The target is a DUF2911 domain-containing protein from Algoriphagus lacus.

Target sequence: MILSNPSQAQHEHHTNSPQAQQDTIKGSIQREVHQLVGENHFTLNYYAPAVRGRMIWGGLVAYDQVWVTGAHRATNVEFTQAIRIDGKVIPAGKYAIFTIPEKKKWILILNTRWDQHLADEYNAAEDVIRLEVKPEKSKEFFERLTYEIQEVSPEEGTIVVSWEKVSVHLDFTNVN

Starting minibinder sequence: MTRRELLRRLQNLGMFLQEFQDDMENMKRMSDEERYRRYRRYLRRYYRYLRRYLRAYYRYLRSR

Modelled complex:
Amino acid sequence: MILSNPSQAQHEHHTNSPQAQQDTIKGSIQREVHQLVGENHFTLNYYAPAVRGRMIWGGLVAYDQVWVTGAHRATNVEFTQAIRIDGKVIPAGKYAIFTIPEKKKWILILNTRWDQHLADEYNAAEDVIRLEVKPEKSKEFFERLTYEIQEVSPEEGTIVVSWEKVSVHLDFTNVN
Amino acid sequence: MTRRELLRRLQNLGMFLQEFQDDMENMKRMSDEERYRRYRRYLRRYYRYLRRYLRAYYRYLRSR
Repeated sequence: MILSNPSQAQHEHHTNSPQAQQDTIKGSIQREVHQLVGENHFTLNYYAPAVRGRMIWGGLVAYDQVWVTGAHRATNVEFTQAIRIDGKVIPAGKYAIFTIPEKKKWILILNTRWDQHLADEYNAAEDVIRLEVKPEKSKEFFERLTYEIQEVSPEEGTIVVSWEKVSVHLDFTNVN
Repeated sequence: MTRRELLRRLQNLGMFLQEFQDDMENMKRMSDEERYRRYRRYLRRYYRYLRRYLRAYYRYLRSR
């Protein structure tokens, strides 16, 4: 249904609603996700490509190469409190999200150089975290690449990206 | 490695071309002036990606 915001943005008028217009656009579209996890405020911005009948994994998205995990401007997430991922504290601030898809695992990356097109200026020396994550088969088919940020508890959250039939998760805890 | 860099530049070029193709479908609904402006912007970006790819390609050839 709605990819980045609550359904309260829905309107009766199909052809003129923002969601209906976005659903008919074939090119990548800009999305913004806002989510509180406890008092930590997350803002995630990305461009969402659509599958459009193309082969994604191993086709449009090459394996073993850094990928913007989005389109156009690099996907970025900003949070107002420090978080912990895999034992490492990541200071509050704004980071790019990149991934490296592999057949059996993905590497999920937060990187300080968020202000770039695609991953054109990607440099591994600027990674703040590299996390091996297991790609999971999603129950839904995600025609449009979708980010979600879910509050598991006031102290725990997860960032989920899904496209086609693959989902990957980044689990974090707030730092008190 | 030069080979890894070449493949990365090829991936960047490929992703750009797909986004351009997608936007060309959306440009059918724009005025002629908006289409021209967008087309020129995409063409300039295309040449940038192509140059980066070709430079990586020649570096790869020289390193073999």

All structures and outcomes here were computed, and none comes from a binding experiment.

The first variant, Q18V in the binder's first helix, was a poorer predicted binder than the starting design. Q18 had hydrogen bonded to the target's R54 and lain against R54 and L60. Valine cannot make that bond, but with no reliable placement of the variant, the cause was uncertain.

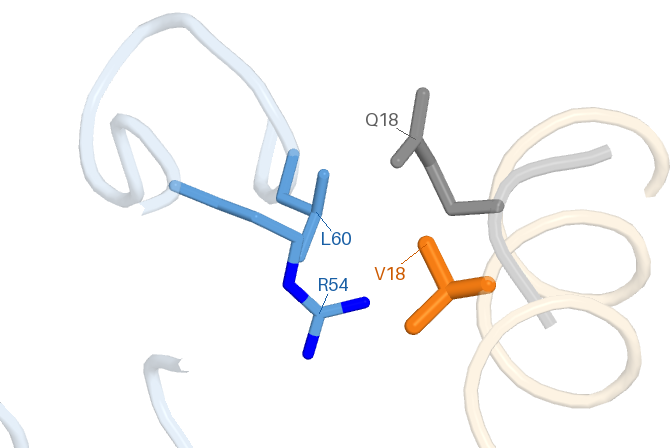
Q18V beside the target's R54 and L60, with the old side chain gray, the new one orange and target residues blue. Dashes in these pictures mark polar contacts in a single prediction; some don't hold up in repeat predictions, and the text doesn't count them.

Q11A, M15Y and E19M, all in the first helix, together had a large positive predicted effect. M15 had rested on the target's W67, whereas Y15 packed against L60, W67 and L118 and hydrogen bonded to W67 and the G70 backbone. M19 gave up glutamate's hydrogen bond to the target's H72 for packing on P49, L60 and A71, and A11 settled against Q65. Better coverage of this largely nonpolar patch probably helped, though no edit was isolated. This variant became the parent.

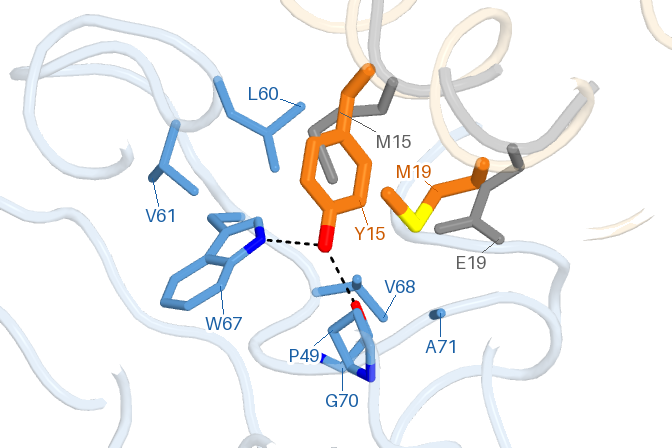
M15Y and E19M among the target's P49, L60, W67, G70 and A71.

With Q18D and the second-helix edits Y42L and R48N, the modelled interaction became much weaker, and no dependable complex emerged. The binder's Y42 and R48 had only grazed the target, so suspicion fell on the shorter, charged aspartate replacing Q18 between the target's R54 and L60.

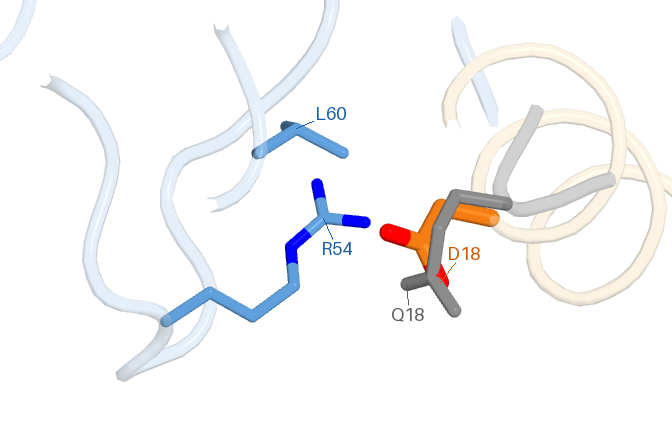
Q18D near the target's R54 and L60.

D22E alone had a negative predicted effect. The binder's D22 had formed salt bridges with the target's R52 and R54. Glutamate kept the R54 bridge and reached G27 and S28, but lost the R52 bridge, suggesting that the shorter acid fitted the arginine pair better.

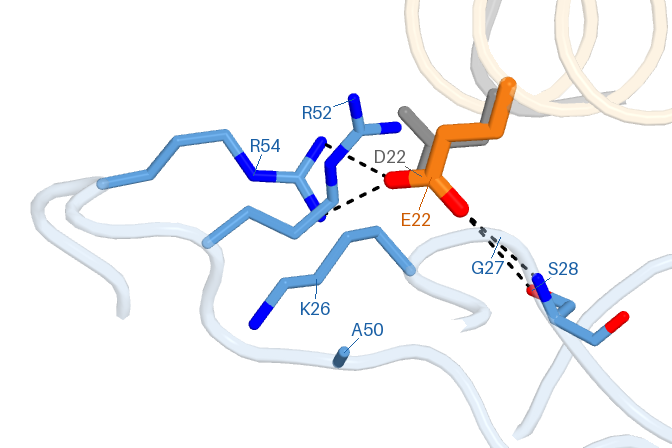
D22E with the target's G27, S28, R52 and R54.

F16W made a much poorer predicted binder. Both rings packed on the target's H117 and L118, and hydrogen bonds even appeared elsewhere, so the contacts did not explain the drop. The larger indole may have fitted less comfortably.

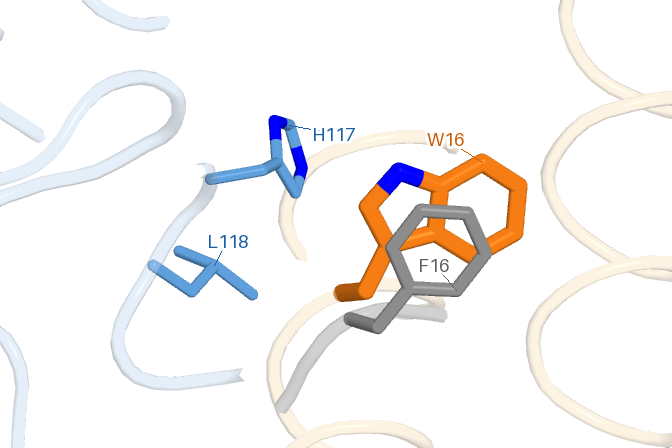
F16W against the target's H117 and L118.

The modelled interaction grew stronger with Y49I in the second helix. Isoleucine lost tyrosine's hydrogen bond to the target's H117 but still packed on D120. Meanwhile the binder's R8 gained contacts with the target's V66 and A119 backbone, and its N12 bonded to D120. The smaller side chain perhaps let the first helix seat better. Y49I was carried into the parent.

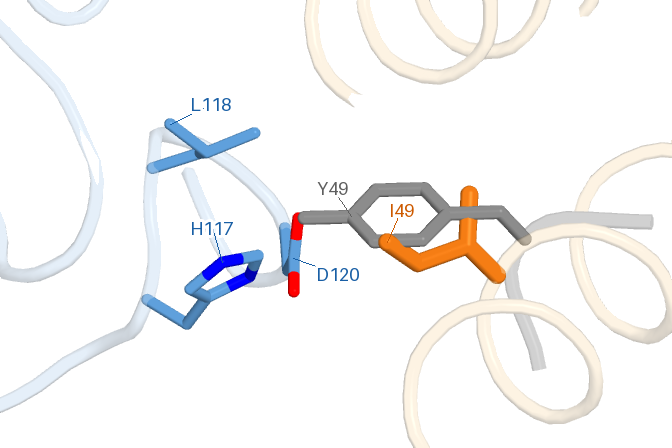
Y49I near the target's H117, L118 and D120.

A11E, Y15F and E25M had a strongly negative predicted effect, leaving the binder's position unresolved. Phenylalanine lacked the hydroxyl available to Y15 for bonding at the target's W67 and G70. The edits also put a larger, charged residue against the target's Q65 and removed an acid beside its K26, so any of them could have contributed.

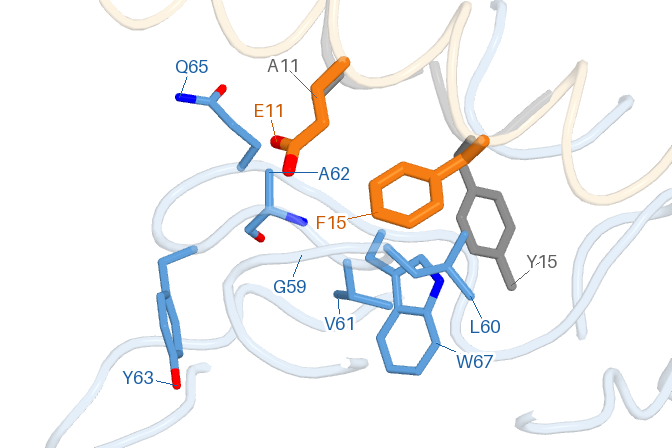
Y15F and A11E, laid onto the parent's pose, near the target's L60, Q65 and W67.

The variant combining Y15M, M19Q and Y36R was a far poorer predicted binder. M15 touched the target's L60 and V61 but lost tyrosine's hydrogen bonds and its packing on W67 and L118. Q19 bonded to the target's H72 while leaving P49 and L60. Position 36 made no lasting contact either way, so reduced packing at 15 and 19 was the likelier cause.

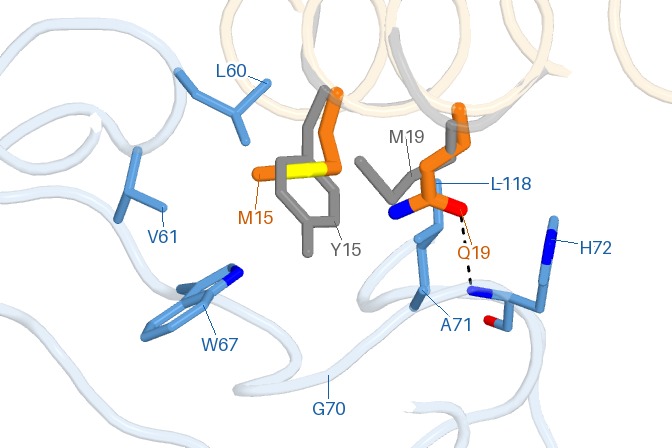
Y15M and M19Q among the target's L60, V61, W67, H72 and L118.

L7T, early in the first helix, weakened the modelled interaction. Threonine packed on the target's Q65, which leucine had only brushed, but the binder's R9 lost its hydrogen bond to the target's D120 backbone. Threonine's lower helix propensity may have unsettled this stretch.

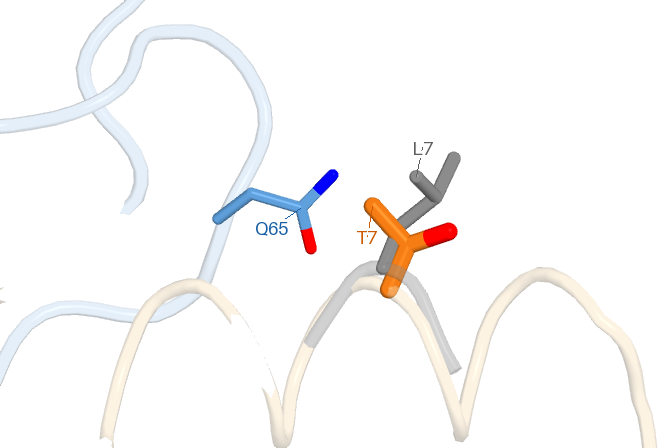
L7T beside the target's Q65.

Restoring the starting residues through Y15M, M19E and I49Y had a large negative predicted effect. M15 hardly reached the target's W67 and L118, and E19 exchanged nonpolar packing for hydrogen bonds to H72 and H117. Y49 bonded to the target's D120, while the binder's R8 and R9 lost their bonds to the A119 and D120 backbone. The new polar contacts apparently could not replace what was lost.

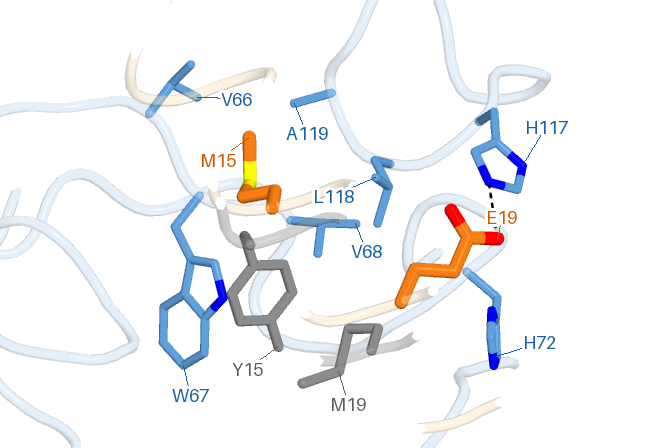
Y15M and M19E with the target's W67, H72, H117 and L118.

Y15F, D22K and R52K made the modelled interaction far weaker, with no trustworthy binding geometry. The binder's R52 had been peripheral. More plausible causes were the missing tyrosine hydroxyl and a lysine placed where D22 had paired with the target's positively charged R52 and R54.

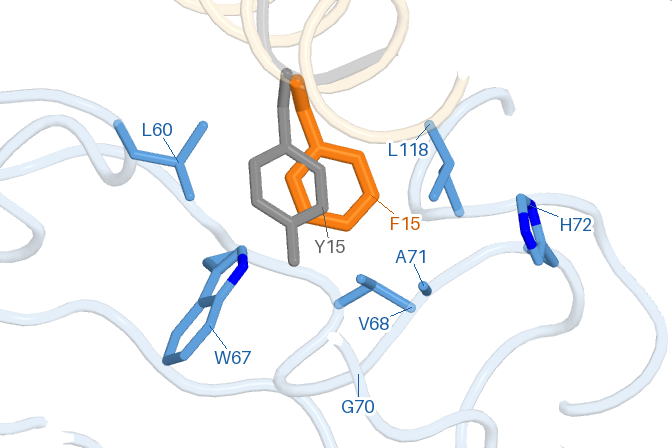
Y15F, laid onto the parent's pose, near the target's L60, W67, G70 and L118.

A much poorer predicted binder resulted from Q18D, D22N and R45Q, and it could not be placed with confidence. Asparagine removed the charge behind D22's salt bridges, and an acid at 18 evidently did not compensate. Any relief from removing the binder's R45, which sat near the target's like-charged R73, was not enough.

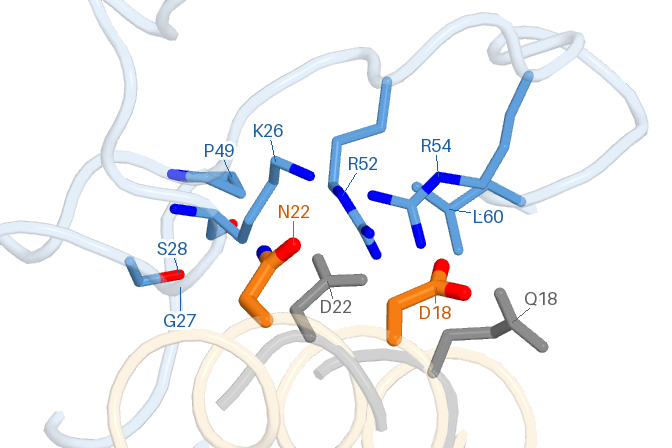
D22N and Q18D, laid onto the parent's pose, by the target's R52, R54 and L60.

For D22Y, D23E and R45K, the predicted effect was sharply negative, and the complex was too uncertain to read. Tyrosine put a bulky neutral ring where an acid had met the target's arginines. Lengthening the binder's D23 may also have disturbed its hydrogen bonds to the target's H72 and S28 backbone.

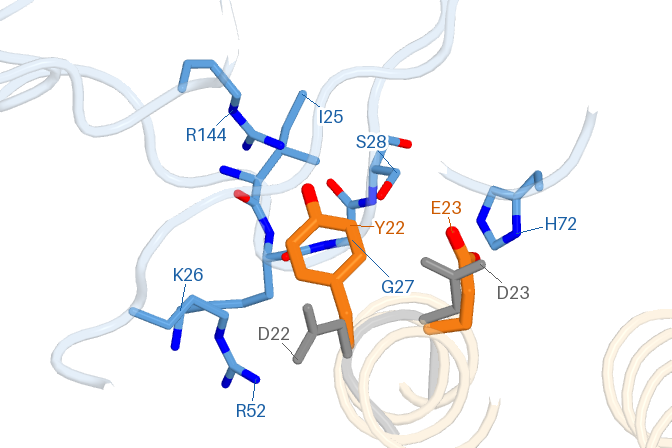
D22Y and D23E, laid onto the parent's pose, near the target's S28, R52 and H72.

R9K by itself greatly weakened the modelled interaction. The binder's R9 had hydrogen bonded to the target's D120 backbone, whereas lysine found no stable partner. Charge alone therefore seemed insufficient, and arginine's reach and hydrogen-bonding geometry may have mattered.

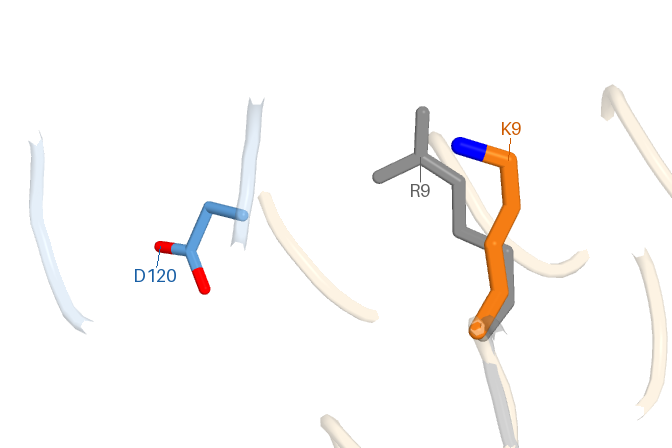
R9K near the target's D120.

Q18V, N26D and R45L produced a better predicted binder. V18 packed on the target's R54 and L60 without glutamine's hydrogen bond. D26 kept asparagine's bond to the target's K26 backbone, added one to the G27 backbone and packed on I25 and K26. L45 still lay on the target's H117 but brought no positive charge near R73, and the binder's R48 gained a salt bridge to the target's D120. Since Q18V alone had hurt the starting design, its effect may have depended on context, or the other edits outweighed it. All three passed into the parent.

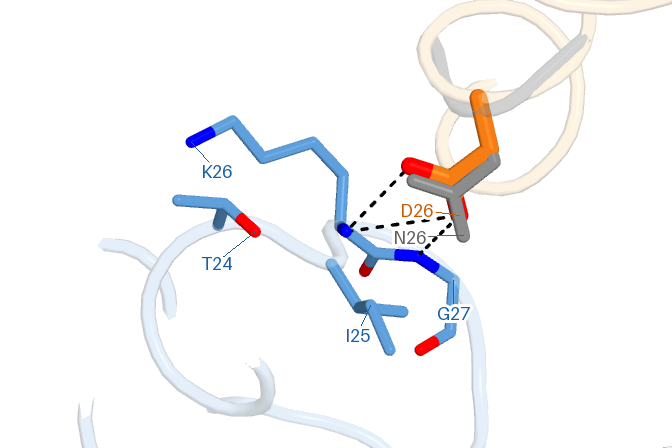
N26D alongside the target's T24, I25, K26 and G27.

The predicted effect of E25T, L45T and R52F was heavily negative. T25 still touched the target's K26 but offered it no opposite charge, T45 lost leucine's packing on H117, and F52 found no lasting contact. The binder's R9 and R48 also let go of the target's D120, suggesting a loosening spread across both helices.

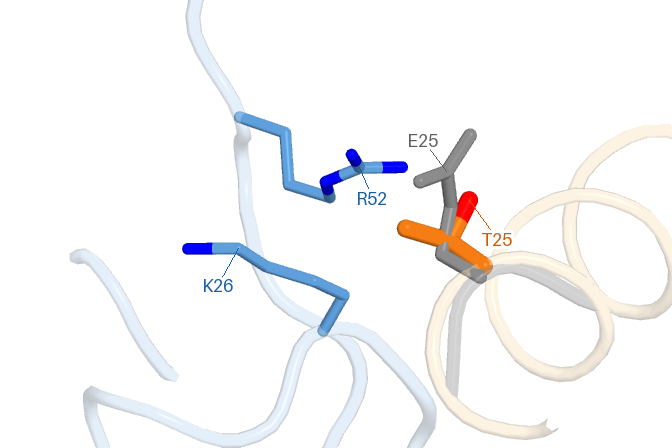
E25T near the target's K26 and R52.

R9S, L45E and R48I left the modelled interaction weaker. E45 packed on and hydrogen bonded to the target's H117, but S9 and I48 both lost the arginines' links to D120. The decline was milder than with R9K in the previous parent, so losing R9's bond probably did not account for all of that earlier drop.

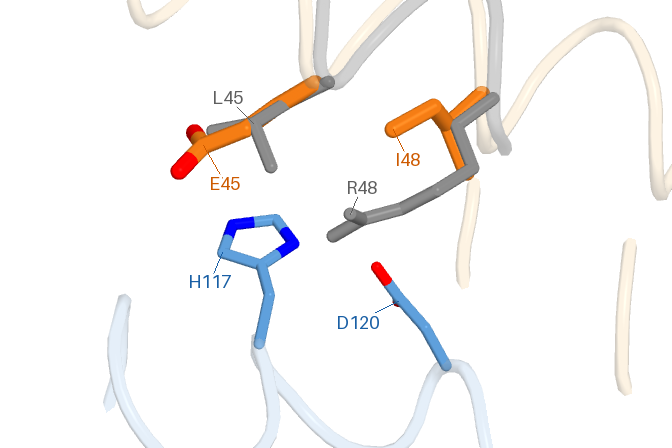
L45E and R48I by the target's H117 and D120.

R4Y, D26I and R48K gave a far poorer predicted binder. Y4 gained contacts with the target's D64 backbone and Q65, but I26 kept only packing on I25, its side chain being unable to bond to the K26 and G27 backbone. K48 did not maintain the salt bridge to the target's D120, and the binder's R8, R9 and N12 lost contacts nearby. These losses likely outweighed the gain.

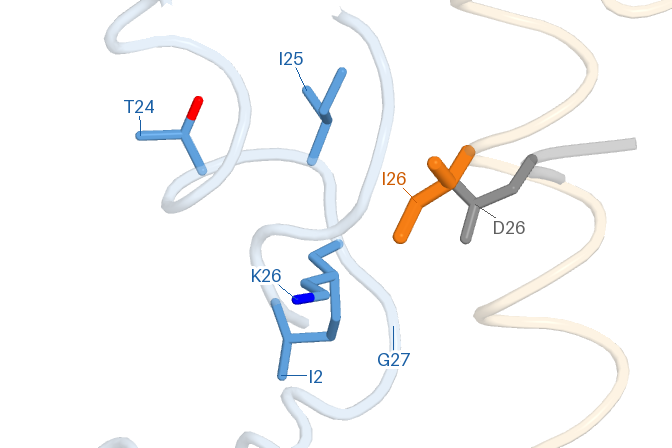
D26I beside the target's I25, K26 and G27.

F16Q had a large negative predicted effect. Glutamine still touched the target's H117 and L118, but the binder's R8, R9 and V18 lost contacts with the target's Y122, D120 and R54, respectively. Taken with F16W, this suggested that the site preferred a nonpolar ring of phenylalanine's size.

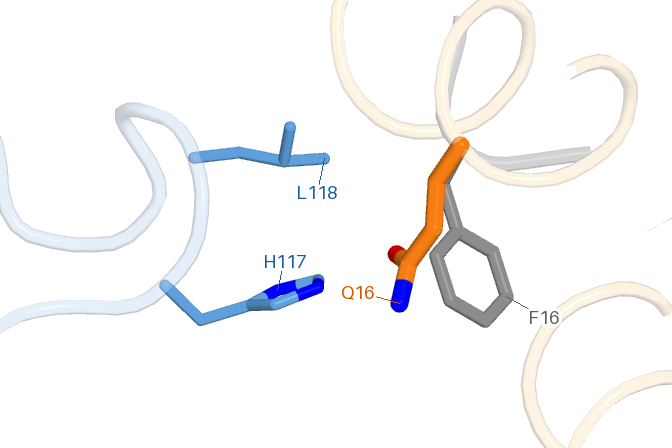
F16Q against the target's H117 and L118.

The best design overall carried Q11A, M15Y, Q18V, E19M, N26D, R45L and Y49I. It was a far better predicted binder than the starting design, with a confidently modelled interface.

Final sequence: MTRRELLRRLANLGYFLVMFQDDMEDMKRMSDEERYRRYRRYLRLYYRILRRYLRAYYRYLRSR

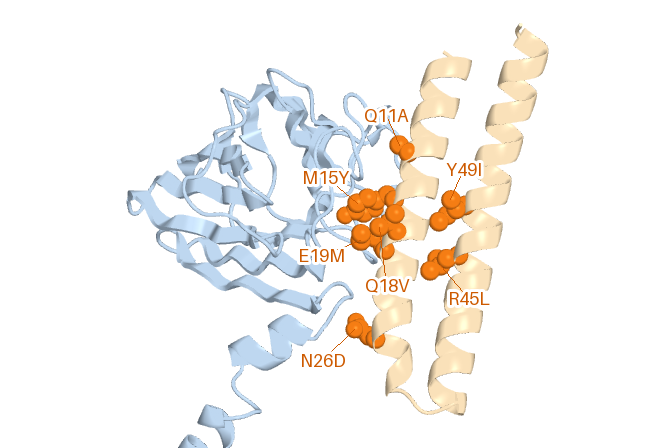
The final complex, with the target pale blue, the binder pale orange and side chains that differ from the start as orange spheres.

For this target, the predictions favored a first helix with a mostly nonpolar center. That meant tyrosine at binder position 15, packing on the target's L60, W67 and L118 and bonding to W67 and G70, phenylalanine at 16 against H117 and L118, and methionine at 19 over P49, L60 and A71. Alanine at 11 and valine at 18 completed this face. Of these preferences, only those at 16 and 18 were tested singly, and valine alone had been unfavorable in the starting design.

Polar contacts flanked that center. On one side, the models favored aspartate at binder position 22 for the target's R52 and R54, and the best design added aspartate at 26 for the K26 and G27 backbone. On the other, the binder's R8, R9, N12 and R48 engaged the target's A119 and D120. The second helix did best with aliphatic side chains, isoleucine at 49 against the target's D120 and leucine at 45 against H117.

The predictions argued most directly against lengthening the binder's D22, replacing F16 with tryptophan or glutamine, and putting lysine at 9 or threonine at 7. Combined edits also cautioned against giving up Y15 or the negative charge at 22, placing aspartate at 18, and trading M19's packing for hydrogen bonds.